# Designing a minibinder against a YceI family protein

The target is a YceI family protein from Ilumatobacter, possibly a single domain of it: MTTTQLPAGTTQLPAGIWQLDTGATTVNVSVKMLGVFTVPATLAVTSGTIEIDANHEVTRVDVTVAAASYSSKNAKRNKHVVSRDFLDTDNHAAISFRAEHVSSNDATHTAAGVVTIKGQSSPVDVAIAGVDVTGDTGSFTATATVDRKAIGVGKLPAFVVGQNLQLKVAAIARRIS

The starting binder is a 63-residue miniprotein: MKIDKEFFEKLLKLYLKFKKSGHFKNEKDLRYFFAVFNYAYPNDKGDDDEEVYKEFLKLIKKQ

The site has a greasy part and a polar part. The target's M33, V36, F37 and V39 lie in strands, and its L34, L156, P157, F159, V160 and V161 lie in loops. Nearby are its loop residue N74 and the positively charged helix residues K76 and R77. The three-helix binder starts out with its first two helices against the greasy part, while the end of helix 2, the following loop and the start of helix 3 reach the polar part.

All structures and binding effects here are inferred by computation, not observed in experiments. Each mutant is built from, and compared with, the best design so far, called the working design.

## 1. Y32V and Y41E

Together, Y32V and Y41E are predicted to be harmful. The binder's Y41, in the loop after helix 2, rests against the target's F37 and makes backbone hydrogen bonds with its N74 and R77. Glutamate keeps only the N74 bond. In helix 2, Y32 grazes the target's L156 and V160, and valine grazes only V160.

The binder's F33 and V36 gain greasy contacts, but its Y39, P42 and N43 lose some of theirs. Replacing a ring with a charge beside the target's F37 is a plausible cost, though the edits are not separated. Neither is kept.

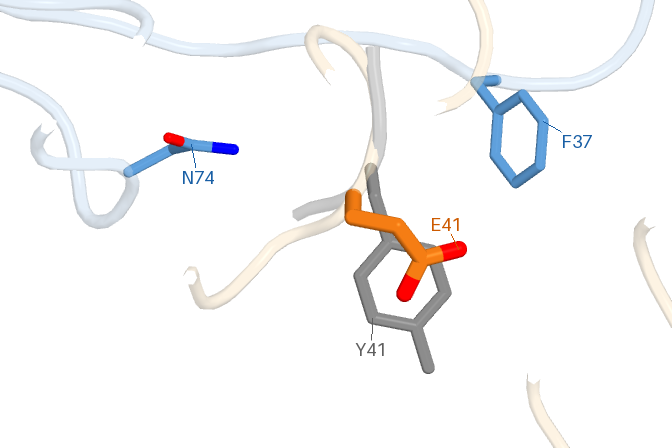
Y41E with the target's F37 and N74, showing the old side chain in gray, the new one in orange and target residues in blue. Only one of the repeated predictions is pictured each time, with dashes for its possible hydrogen bonds; the text follows the consensus of the predictions, so the two can differ.

## 2. H23M and Y32T

The mutant with H23M and Y32T comes out behind in the prediction. At binder position 23, in the loop after helix 1, methionine lies against the target's F159 just as histidine does. Threonine at 32 loses the tyrosine's faint contact with the target's L156 and V160. Both mutants that shrink Y32 fare worse, hinting that its ring is useful, but each has a second edit. The starting binder remains the working design.

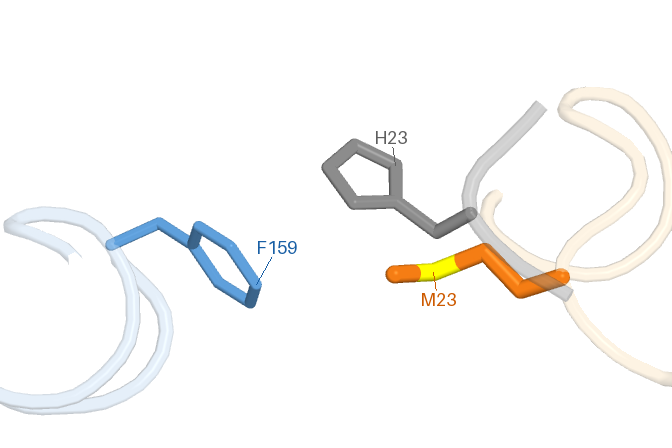
H23M beside the target's F159.

## 3. F18D and D44M

F18D with D44M is predicted to destabilize the complex severely. The mutant cannot be placed reliably on the target, so only the old contacts can guide us. The binder's F18, in helix 1, meets the target's L34 and F159, a greasy setting where aspartate would be costly to bury. Its loop residue D44 lies along the target's N74, A75 and K76 and shares a backbone hydrogen bond with K73. Methionine removes a negative charge near those lysines. Either edit could be responsible, and both are dropped.

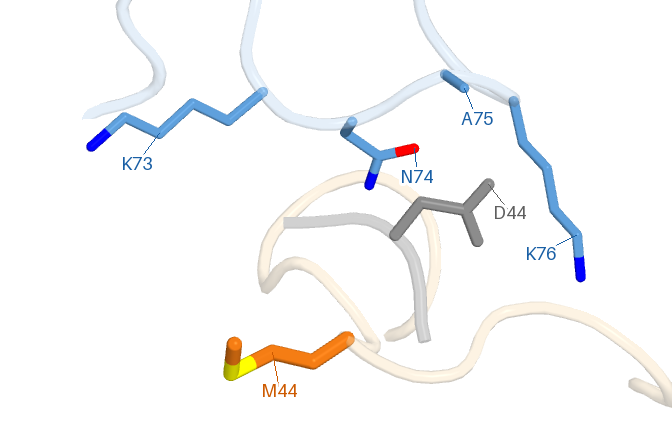
D44M, with the mutant laid onto the earlier design's pose, near the target's K73, N74, A75 and K76.

## 4. F37W and D49G

The pair F37W and D49G is far inferior by the score. Again, no trustworthy binding arrangement emerges. The binder's F37, in helix 2, sits against the target's L34 and F37, where the larger tryptophan may not fit. Glycine at 49 removes the side chain that forms a salt bridge with the target's K76, and it may also loosen helix 3. The working design is unchanged.

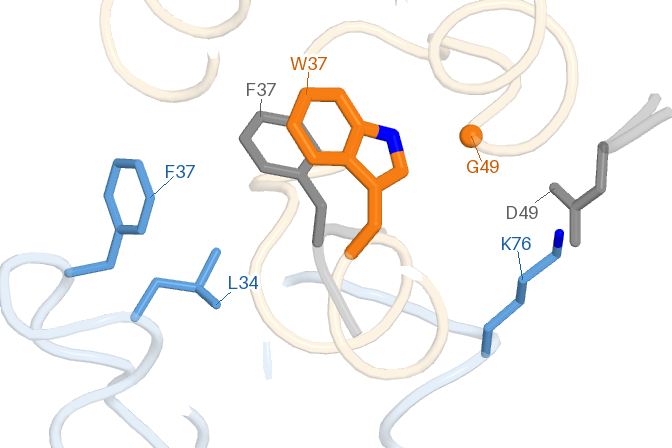
F37W and D49G with the target's L34, F37 and K76.

## 5. V36G and Y39D

Combining V36G and Y39D is expected to help. Both lie in helix 2. The binder's Y39 contacts the target's M33, R77 and H80, with hydrogen bonds to R77 and H80. Aspartate gives up H80 but forms a salt bridge with R77 and makes backbone hydrogen bonds with N74 and R77. Its negative charge suits this positive part of the site.

The binder's V36 leans on the target's L34 and V160, whereas glycine only brushes these and M33. Removing the side chain may let the helix settle differently: the binder's Y32 now rests on the target's L156 and P157, and its F33 on L34, while N38 and Y41 lose their backbone hydrogen bonds to the target. The credit cannot be divided, and both edits enter the working design.

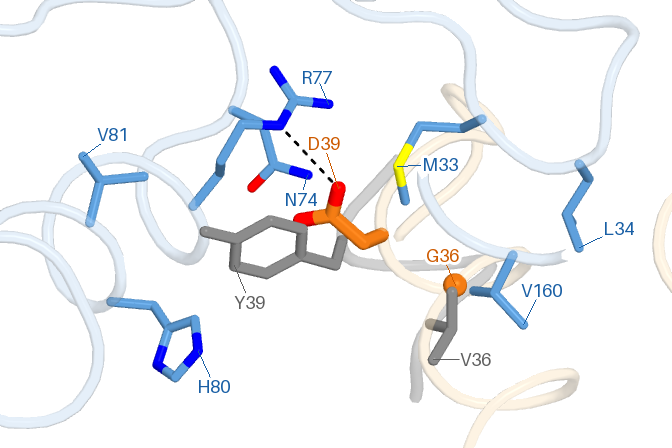
Y39D and V36G among the target's M33, L34, N74, R77, H80, V81 and V160.

## 6. D47Y

D47Y is predicted to be harmless, with no clear benefit. In the working design, this binder loop position only skims the target's K76, whether it holds aspartate or tyrosine. It seems too peripheral for charge or size to matter much, and D47 stays.

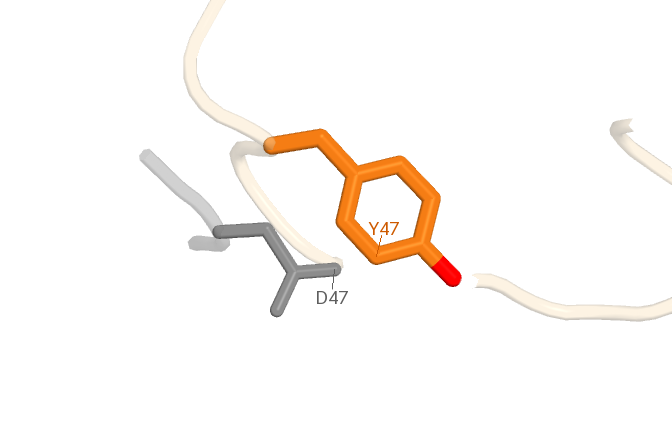
D47Y, with the old binder laid onto the new pose and no target residue close enough to be drawn.

## 7. A35L and D49E

With A35L and D49E, the mutant comes out about level in the prediction. Neither alanine nor leucine at binder position 35, in helix 2, holds a lasting contact with the target. Glutamate at 49 keeps the charge but loses the salt bridge to the target's K76, which suggests that this bridge contributes little here. Neither edit is adopted.

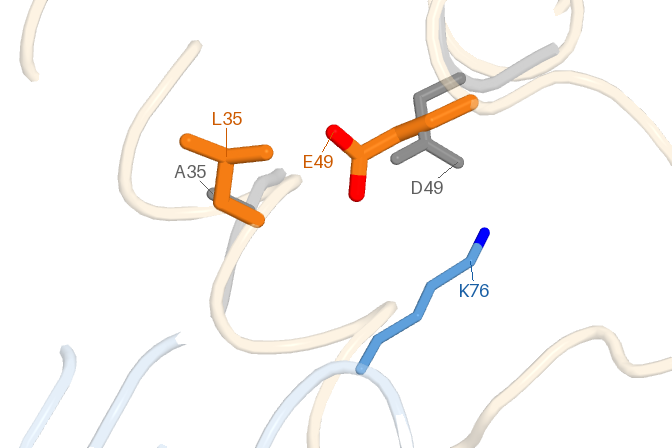
D49E and A35L, with the target's K76.

## 8. F24M and F33L

F24M plus F33L is expected neither to help nor to hurt. In the binder's loop after helix 1, methionine at 24 preserves the phenylalanine's contact with the target's F159. In helix 2, leucine at 33 keeps the target's L34 but no longer reaches F159. Both replacements are hydrophobic, which may explain the tolerance. The working design retains both phenylalanines.

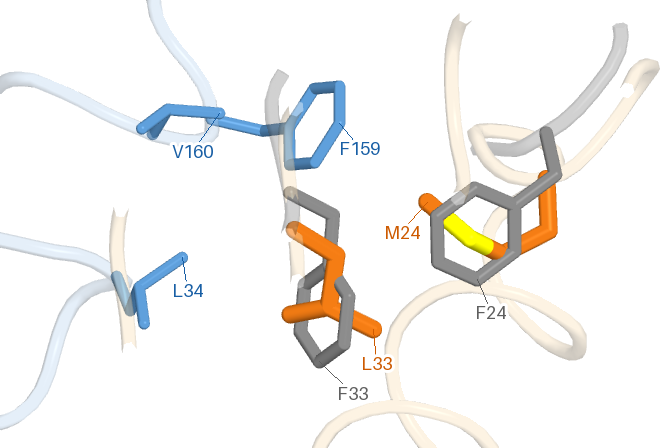
F33L and F24M near the target's L34, F159 and V160.

## 9. F18H and K61A

The mutant carrying F18H and K61A is superior by the score. Like phenylalanine, histidine at binder position 18 lies against the target's L34 and F159, and it adds a hydrogen bond to the backbone of L34. A polar ring can thus cover greasy side chains while satisfying a main-chain group. Along the same helix, the binder's K10 and L14 gain contact with the target's F37.

Position 61, in helix 3, has no stable target contact before or after. H18 is therefore the likelier cause, although it is not tested alone. Both edits are carried forward.

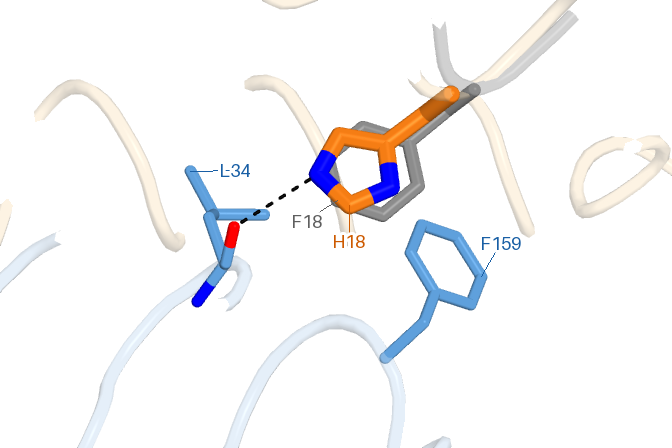
F18H against the target's L34 and F159.

## 10. H18M and H23W

H18M and H23W together are expected to hurt badly. Methionine at binder position 18 still touches the target's L34 and F159 but cannot make the histidine's hydrogen bond. Tryptophan at 23 stays on F159, with added bulk. The binder's K10 and L14 lose the target's F37, and L14 also loses the target's V36. This fits the idea that H18 helps position helix 1, though crowding by tryptophan could contribute. Both histidines stay.

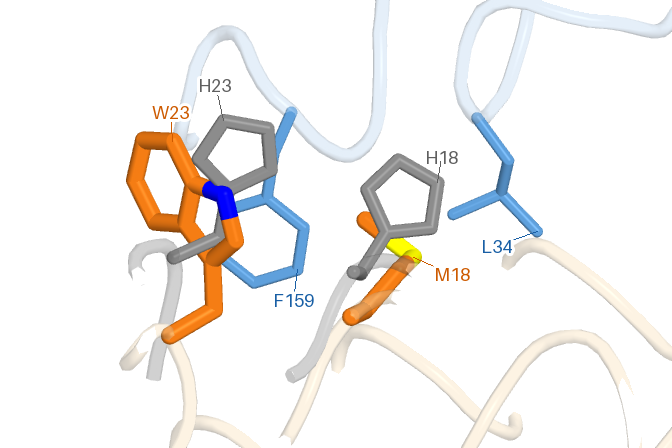
H18M and H23W with the target's L34 and F159.

## 11. F24Y and F33L

F24Y with F33L is predicted to be very harmful. The binder's F24 and F33 both meet the target's F159, and F33 also meets L34, but the mutant has no dependable placement to compare. F33L was tolerated alongside F24M, so suspicion falls on the tyrosine, whose hydroxyl may fit poorly among greasy neighbours. However, the working design has since gained H18 and A61, and leucine may now behave differently. Neither edit is kept.

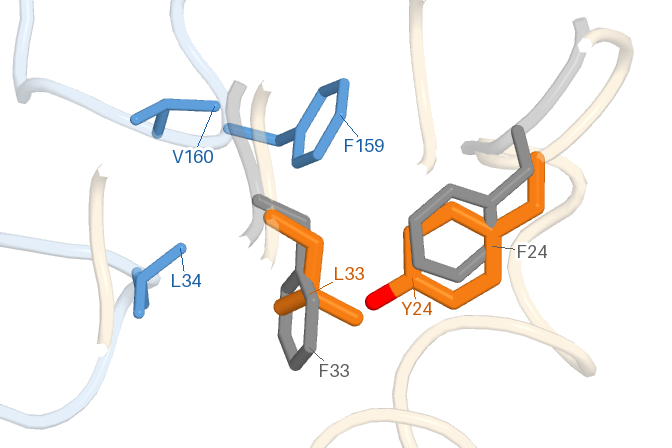
F33L and F24Y near the target's L34, F159 and V160.

## 12. F33V and A40V

The F33V and A40V mutant falls far behind in the prediction. Both helix 2 positions keep their target partners: L34 and F159 for position 33, and M33 and F37 for position 40. The binder's Y32 even gains the target's V160, but K10 and L14 lose the same contacts as in mutant 10.

Valine is smaller than phenylalanine, bulkier than alanine and poorly suited to helices, so the pair may disturb how the binder sits. Keeping the same partners does not guarantee the same fit. The working design stands.

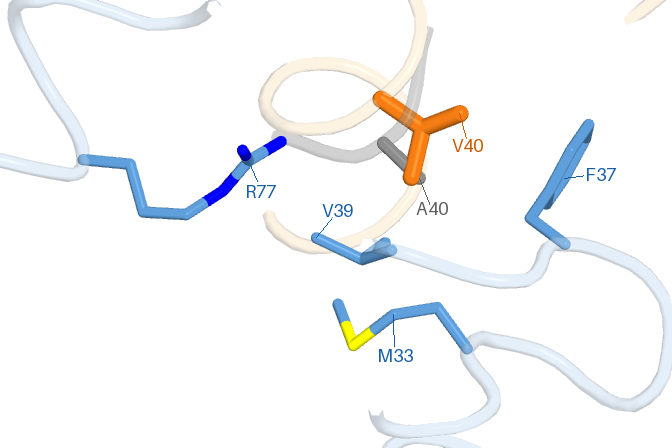
A40V among the target's M33, F37, V39 and R77.

## 13. A35W

A35W is predicted to stabilize the complex. Alanine at this helix 2 position makes no persistent target contact, while tryptophan reaches the target's M33, V160 and V161. As the only edit, it earns the credit. Leucine failed to engage the target in mutant 7, so reach and a broad ring probably matter beyond hydrophobicity alone. W35 joins the working design.

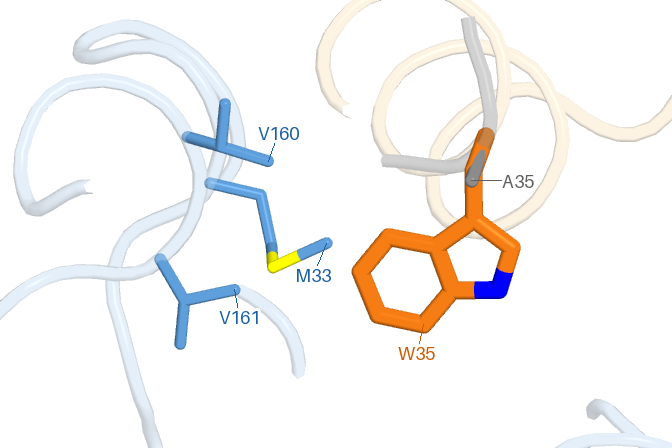
A35W with the target's M33, V160 and V161.

## 14. L11A and H23N

L11A and H23N together are about equal to the working design by the score. Binder position 11, in helix 1, has no regular target contact with either side chain. Asparagine at 23 maintains the contact with the target's F159, so a ring does not seem essential there. The edits are not retained.

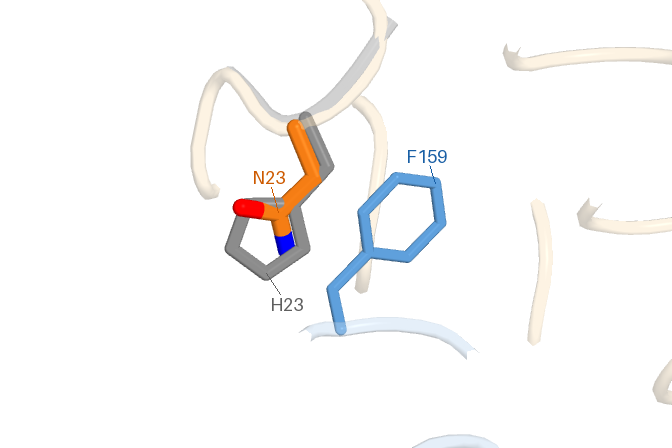
H23N next to the target's F159.

## 15. K10D and N43I

Making K10D and N43I is predicted to destabilize the complex. The binder's K10, in helix 1, rests against the target's F37, a contact that aspartate loses. Lysine's long hydrocarbon stem and positive tip can both suit an aromatic ring, and aspartate offers neither. Loop position 43 holds no steady contact in either form, so K10D is the more evident explanation, though it is not isolated. Both edits are discarded.

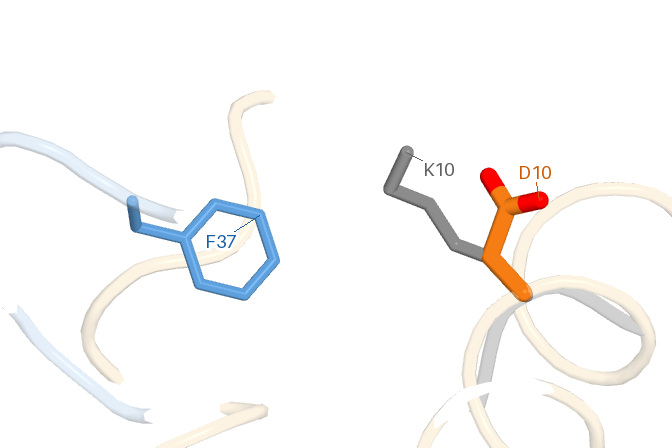
K10D beside the target's F37.

## 16. H23N and F34V

H23N paired with F34V is expected to hurt greatly. Asparagine again stays against the target's F159, and binder position 34, in helix 2, has no lasting target contact before or after. Yet the binder's H18 stops resting against the target's L34, and W35 loses the target's M33 and V160.

Because H23N was tolerated on the same working design in mutant 14, F34V is the probable culprit. The binder's F34 may support the fold that presents its neighbours to the target. Neither edit is kept.

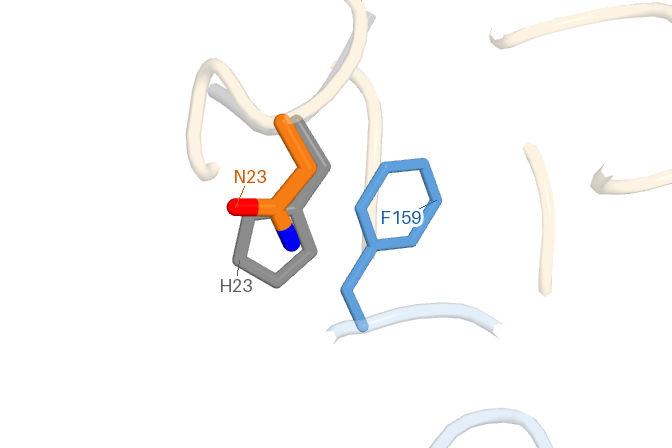
H23N with the target's F159.

## What this target wants from a binder

The best design overall is mutant 13, which carries F18H, V36G, Y39D, K61A and A35W. It is far superior to the start by the score, and its interface is predicted with confidence.

Its sequence is: MKIDKEFFEKLLKLYLKHKKSGHFKNEKDLRYFFWGFNDAYPNDKGDDDEEVYKEFLKLIAKQ

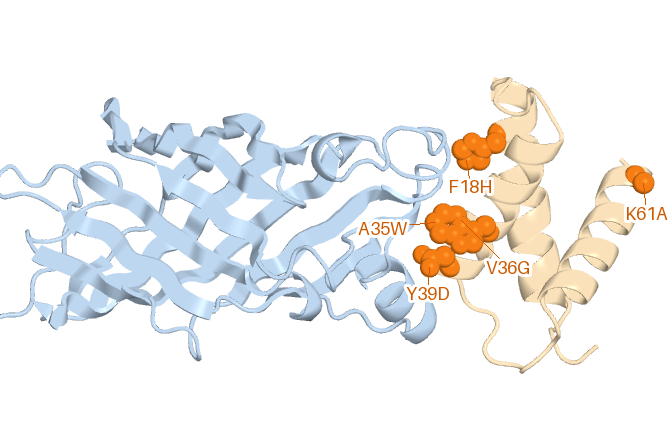
The whole final complex, with the target in pale blue, the binder in pale orange and side chains that differ from the start as orange spheres.

The predictions favor broad coverage of the greasy surface. The clearest case is tryptophan at binder position 35, against the target's M33, V160 and V161. The binder's L14, F33 and F37 surround the target's L34, its F24 and F33 meet F159, and its Y32 covers L156 and P157. The binder's K10, A40 and Y41 help enclose the target's F37. Small residues at binder positions 36 and 40 appear to suit the close approach of helix 2.

They also favor polar groups with specific partners: histidine at binder position 18 for the backbone of the target's L34, and aspartate at 39 for the target's R77. Both arrived with a second edit, so their individual value is inferred. Binder position 47 tolerates tyrosine, and the salt bridge from D49 to the target's K76 seems dispensable.

The predictions disfavor mutants that put acidic residues at binder positions 10, 18 or 41, next to greasy target residues. They also disfavor those with valine at 33, 34 or 40, a smaller residue at 32, or a larger ring side chain at 23, 24 or 37. These warnings all come from paired edits, and they extend to residues like the binder's F34 that may hold the interface in shape without touching the target.